The starting design was a nanobody modelled against the 4-fold beta flower protein from Mucilaginibacter, which it met with all three CDRs and one face of its framework.

Target sequence: METSIYGTDGRANMYIADDSETIYTWEGYAVCYLVDEKIYCWRGKHLGWFLNGILYDLDGYRIGYTQDMYPRIRYTERTKWTKKTKRTKYTRQTARTRPTLKTSESTADLEKYFSQDH

Starting nanobody: QVKLEESGGGSVQTGGSLRLTCAASGRTSSIAIVGWFRQAPGKEREFVSGIDWSDDDTGYADSVKGRFTISRDNAKNTVDLQMNSLKPEDTAIYYCAAAKSYYGAGRPSGYDYWGQGTQVTVSS

Computed backbone of the complex, before any changes:
Amino acid sequence: METSIYGTDGRANMYIADDSETIYTWEGYAVCYLVDEKIYCWRGKHLGWFLNGILYDLDGYRIGYTQDMYPRIRYTERTKWTKKTKRTKYTRQTARTRPTLKTSESTADLEKYFSQDH
Amino acid sequence: QVKLEESGGGSVQTGGSLRLTCAASGRTSSIAIVGWFRQAPGKEREFVSGIDWSDDDTGYADSVKGRFTISRDNAKNTVDLQMNSLKPEDTAIYYCAAAKSYYGAGRPSGYDYWGQGTQVTVSS
């Protein structure tokens, strides 16, 4: 089952695929992936954490949510586009030390932040 | 710069059909995605449908799936939205938009260029 990821605006614009690892944009691009709780872009940069249904940026601000964790009224989901072919992953960077995780939301846009090296 | 012009709006009764056309001009080689949005009075601009400029991949809002069809003609630099089985809830100003990136197609902020809009009114 795929897991929708909602941005702070209440729109599902990314999702975790059935492999519980690959994160796609709604347009079907594999842009990042999970290694345990760490989120890496496809080019290997550590971008943040996924813990208890919440995505956090590198400063520990909340940037995305699974459906059950989104705190407000959600928009109805669009149809997903066709998944594009995944590229070979680059070598990962060493992960950053996790900061204190915050209840405040990031000002960064979910898709733009997690697509930054695609 | 890319310029977008919508046409084909108008008034129709419930159950009717309309076809909107978005004509793109200027630096159209920079376009990655074309989308249609709509805005009803008192509501935010919302995604209706989008199409990849380079292939026929498409996306639809749940509320229009099965009733609306988006298509492109790159020789004419046009994107059409065929709207069938129209309902009063479809009444809105419809906007064509173009994005240079392949991401963010479901949100107005993902689009770099906007048309002026065309009114669609569906009466009971």

Residues are numbered sequentially along each chain, not by an antibody scheme. In CDR3, Y102 and Y103 lay against target Y29, with Y103 also reaching T25, V31, S115 and H118. The backbones of binder G104 and A105 hydrogen-bonded to target E111 and E27, respectively, and binder R107 formed salt bridges with target D109 and E111. CDR1 and CDR2 met the target around W81, while the framework ran along target Y75 to T79.

Every structure and effect reported here came from computing and scoring a predicted interface, not from measurement. Each mutant was made from, and compared with, the best design so far, called the incumbent.

## Mutant 1: position 102

Changing Y to H at position 102 gave a mutant predicted to bind far more tightly, and it became the incumbent. The tyrosine had simply rested against target Y29; histidine kept that contact and added a hydrogen bond. Its smaller, polar ring may suit this site, although the bond need not explain the gain.

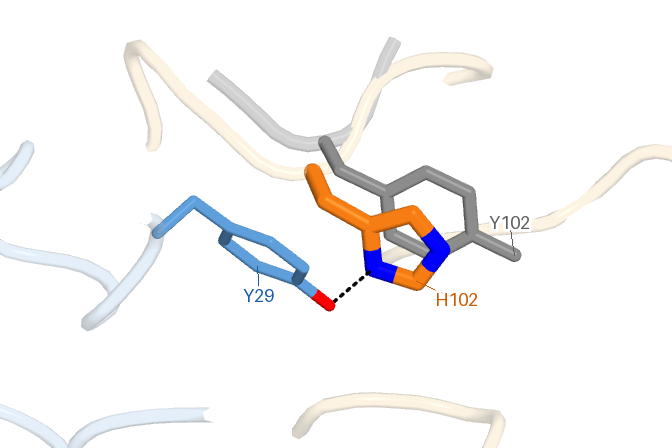
Y to H at position 102 beside target Y29, with the old side chain gray, the new one orange and target residues blue. Dashes in these pictures mark polar contacts in a single prediction; the text counts only contacts that most of the models share.

## Mutant 2: position 106

With G to S at position 106, the nanobody was predicted to bind far more weakly, and glycine stayed. This CDR3 residue had only grazed target R11, E27 and R78, and the mutant could not be placed reliably. The loop may need glycine's small size or backbone freedom.

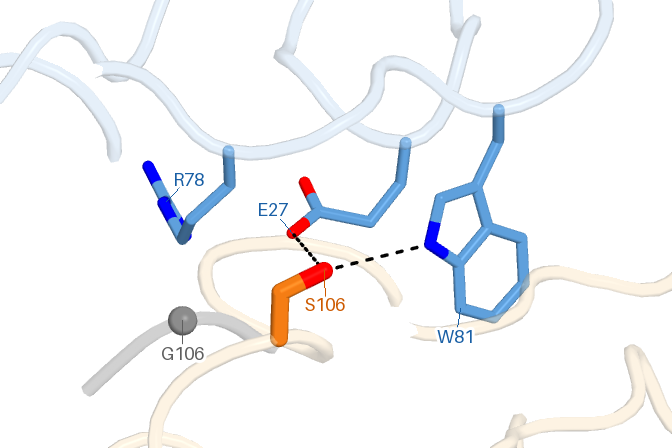
G to S at position 106, with target E27, R78 and W81.

## Mutant 3: position 103

Much weaker predicted binding followed the change of Y to E at position 103, which was discarded. In the incumbent, the tyrosine lay against target T25 and S115; with glutamate, no dependable complex emerged. Trading a broad ring for a negative charge probably suited this acidic region poorly.

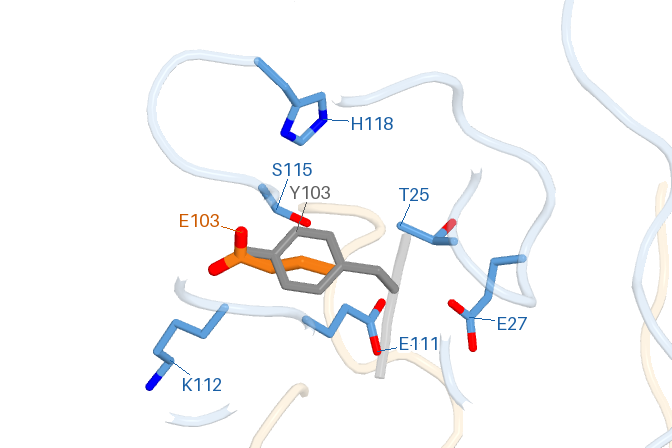
Y to E at position 103, with target residues including T25, E111 and S115.

## Mutant 4: position 59

The mutant carrying G to K at position 59 was predicted to bind far more weakly and was set aside. The CDR2 glycine had brushed target T79 and W81, next to the backbone pairing of binder Y60 with target T79. A long side chain might disturb that close approach, but the mutant's placement was too uncertain to tell.

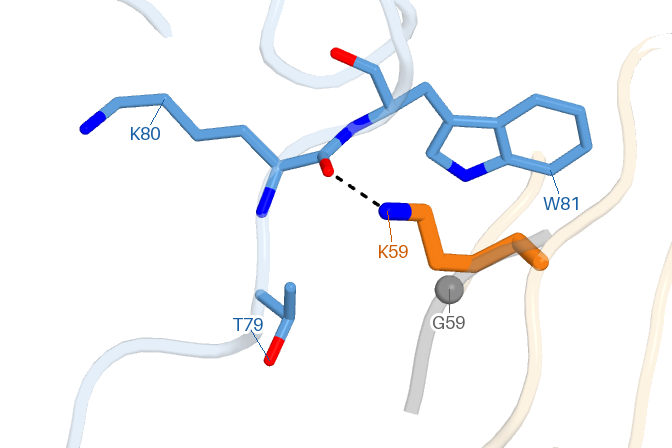
G to K at position 59, with target T79, K80 and W81.

## Mutant 5: positions 59 and 105

Together, G to W at position 59 and A to R at position 105 greatly weakened predicted binding, so the incumbent stood. Binder A105 had nestled against target E27 and W81, and binder G59 also bordered W81. No reliable arrangement was found for the mutant. Either bulky replacement could have crowded the interface.

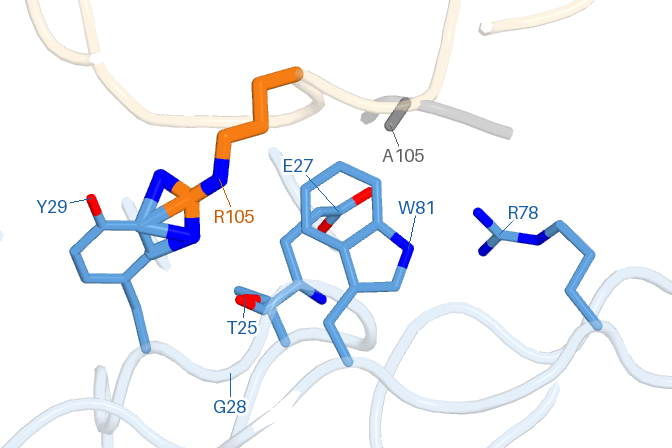
A to R at position 105, with target residues including E27, R78 and W81.

## Mutant 6: positions 57 and 106

Pairing D to Q at position 57 with G to S at position 106 produced a nanobody expected to bind far more weakly, and neither change was kept. D57 in CDR2 had touched target W81, hydrogen-bonded to T82 and formed a salt bridge with K84. The mutant's contacts were uncertain. Since S106 had been damaging alone, the result said little about glutamine.

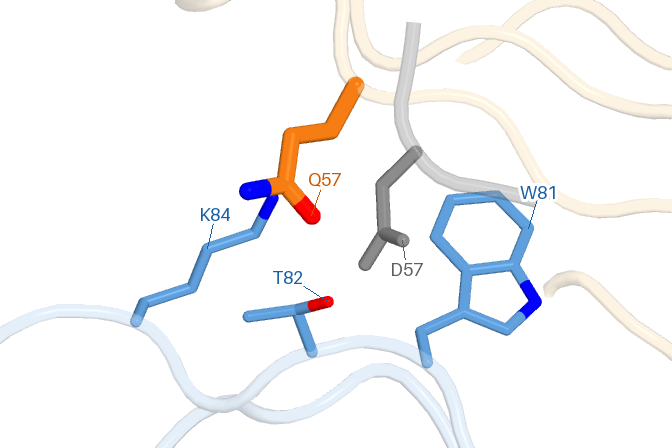
D to Q at position 57, with target W81, T82 and K84.

## Mutant 7: positions 58 and 105

With T to F at position 58 and A to S at position 105, the design was predicted to bind more tightly, and both changes were carried forward. F58, like the threonine, made only glancing contact with target W81. S105 kept the backbone hydrogen bond to target E27 and added one through its hydroxyl, but no longer packed against W81. Elsewhere, binder H102 lost its hydrogen bond to target Y29. The extra bond to E27 plausibly helped, although neither change was tested alone.

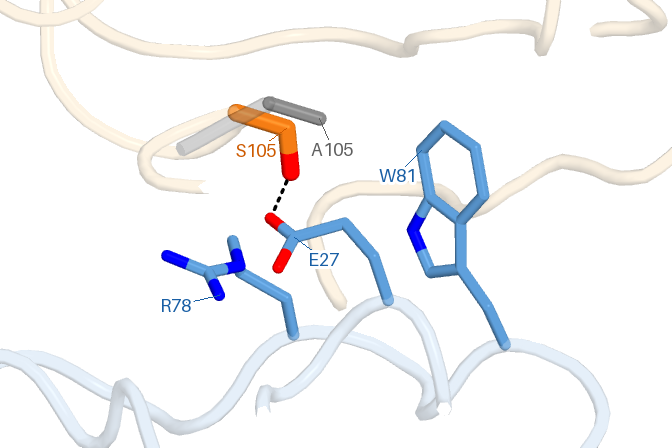
A to S at position 105, with target E27, R78 and W81.

## Mutant 8: position 103

Predicted binding became much weaker on changing Y to H at position 103, and tyrosine was retained. It had spread across target T25, E111, K112 and S115, whereas histidine reached only S115. The smaller ring apparently could not cover this patch, most of which lies on a helix.

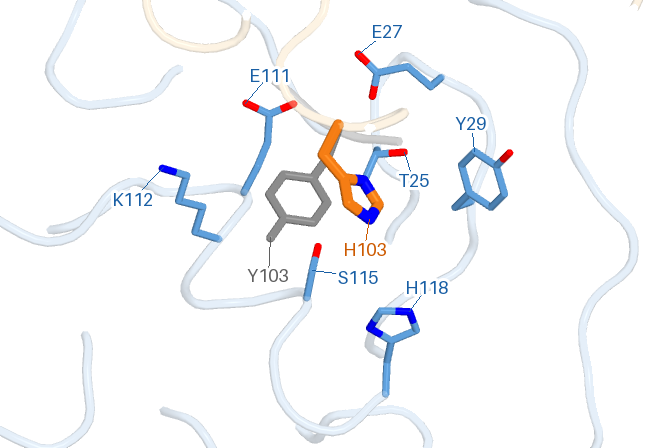
Y to H at position 103, with target residues including T25, E111, K112 and S115.

## Mutant 9: position 57

Changing D to Y at position 57 yielded a design predicted to bind far more weakly, which was dropped. The aspartate's bonds to target T82 and K84 gave way to a complex that could not be modelled with confidence. An aromatic ring may have been too large beside target W81.

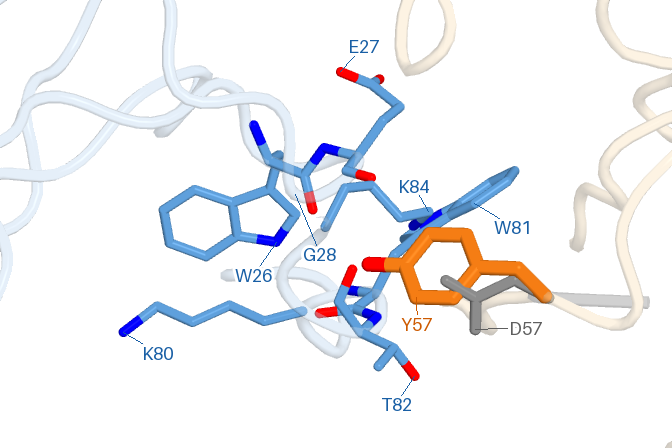
D to Y at position 57, laid onto the incumbent's pose, with target residues including W81, T82 and K84.

## Mutant 10: position 105

After S to E at position 105, the nanobody was predicted to bind much more weakly, so serine remained. Serine had hydrogen-bonded to target E27, while the mutant had no trustworthy placement. Glutamate would bring extra length and a like charge toward E27, both probably unfavorable.

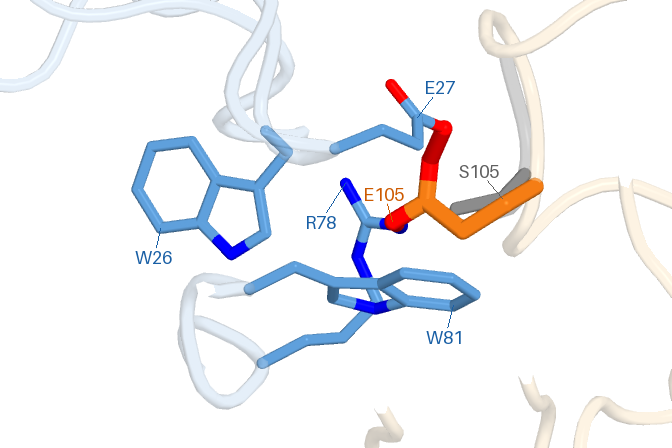
S to E at position 105, with target W26, E27, R78 and W81.

## Mutant 11: position 102

Reverting H to Y at position 102 sharply weakened predicted binding, and histidine was kept. Both rings lay against target Y29, and in this incumbent histidine had no hydrogen bond to lose. The contacts therefore did not explain the repeated preference for histidine.

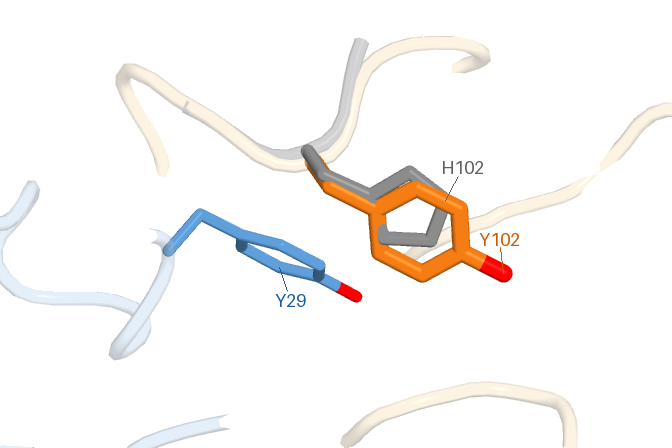
H to Y at position 102, beside target Y29.

## Mutant 12: position 57

The mutant with D to F at position 57 was expected to bind far more weakly and was not retained. Its position on the target was unresolved. A phenyl ring cannot reproduce aspartate's polar bonds to target T82 and K84, and it shares the bulk suspected with tyrosine.

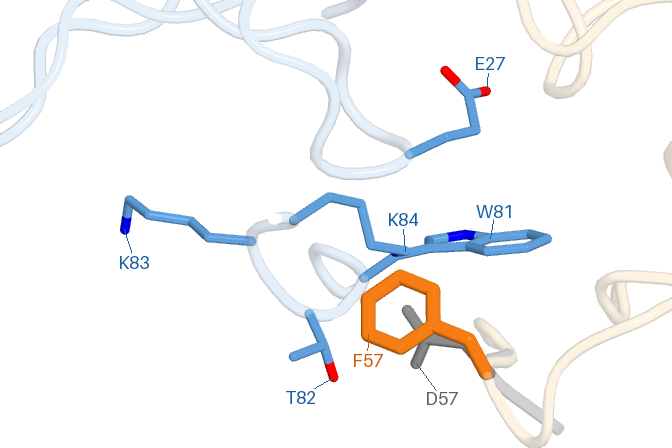
D to F at position 57, laid onto the incumbent's pose, with target residues including W81, T82 and K84.

## Mutant 13: position 105

Far weaker binding was predicted for S to R at position 105, leaving the incumbent unchanged. Arginine might have replaced serine's hydrogen bond to target E27 with a salt bridge, yet no credible complex resulted. Long side chains of both charges had now fared badly, suggesting a limit on size.

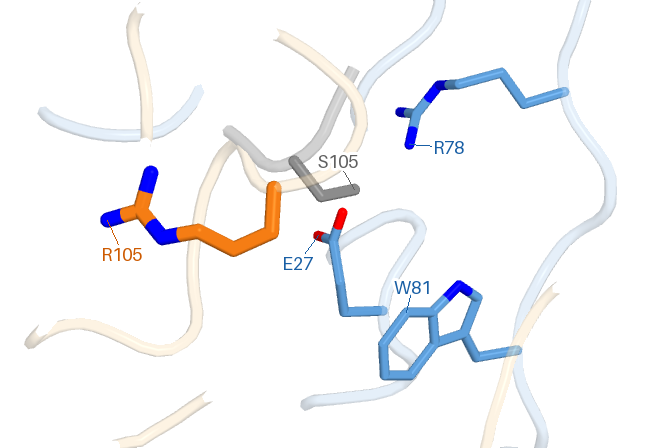
S to R at position 105, with target E27, R78 and W81.

## Mutant 14: position 57

Changing D to S at position 57 gave a new incumbent, predicted to bind more tightly. Serine gave up aspartate's contacts with target W81 and T82 and held K84 by a hydrogen bond instead of a salt bridge. Meanwhile, binder D52 gained a salt bridge with target K84, a hydrogen bond to Y29 and contact with W81. A small, neutral residue at 57 may have let this other aspartate engage the lysine, more than repaying the local losses.

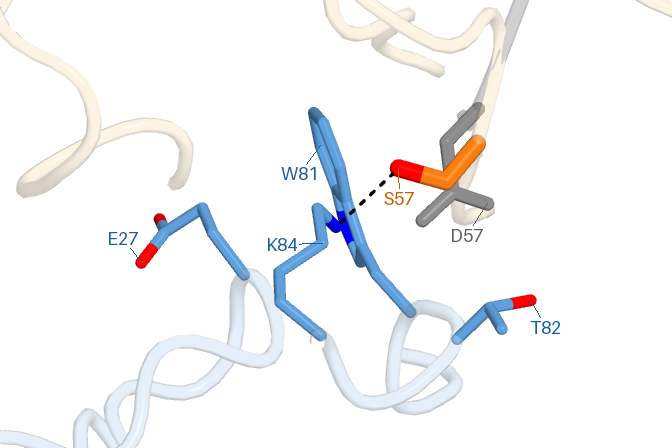
D to S at position 57, with target E27, W81, T82 and K84.

## Mutant 15: positions 58 and 59

Combining F to D at position 58 with G to A at position 59 made predicted binding far weaker, and both changes were discarded. F58 had skimmed target K80 and W81, and G59 target T79 and W81; the mutant could not be positioned reliably. Every mutant lacking G59 had fared badly, so even a methyl group may be too much, but the change at 58 could equally have been responsible.

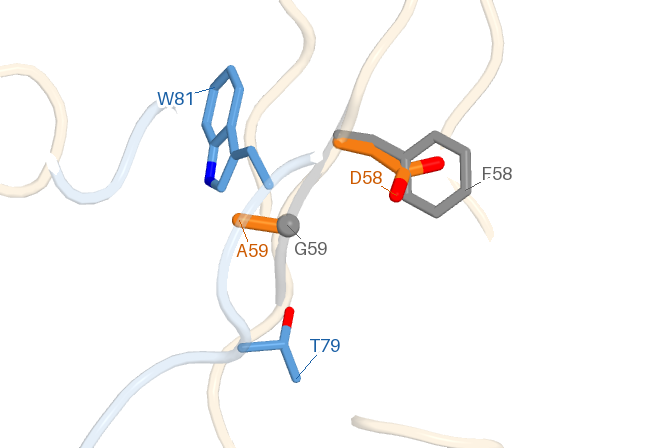
F to D at position 58 and G to A at position 59, laid onto the incumbent's pose, with target T79 and W81.

## The final design

Mutant 14 was the best overall. It differed from the start by S57, F58, H102 and S105, had a confidently modelled interface, and was predicted to bind far more tightly than the original nanobody.

Final sequence: QVKLEESGGGSVQTGGSLRLTCAASGRTSSIAIVGWFRQAPGKEREFVSGIDWSDDSFGYADSVKGRFTISRDNAKNTVDLQMNSLKPEDTAIYYCAAAKSHYGSGRPSGYDYWGQGTQVTVSS

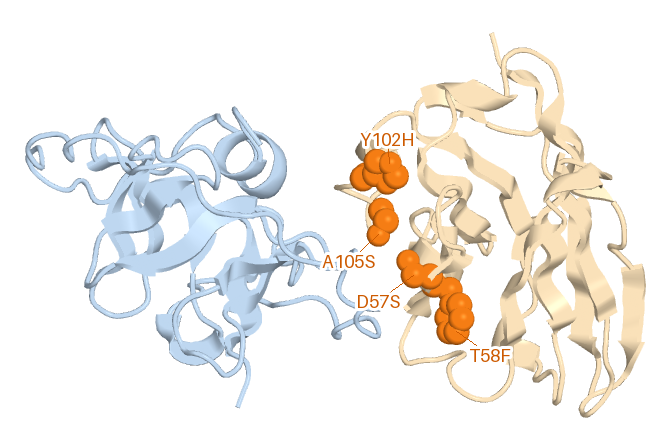
The final complex, with the target pale blue, the binder pale orange and the side chains that differ from the start as orange spheres.

Against this target, the predictions favored a CDR3 that offered hydrogen bonds and positive charge to the acidic E27, D109 and E111, through the G104 backbone, a small residue such as serine at 105, and R107. They preferred histidine at 102 against target Y29 and the broad ring of Y103 against the target helix. In CDR2 they favored a small, polar residue at 57, with binder D52 and D55 pairing with target K84; the contribution of F58 remained unresolved. Binder I33 on target W81, F47 on target R78 and the Y60 backbone on target T79 were present at both start and finish, though never varied.

The changes to avoid, by these predictions, were aromatic rings at 57, long charged side chains at 105, histidine or glutamate at 103, and replacement of G59 or G106, whose sparse contacts did not appear to signal spare room.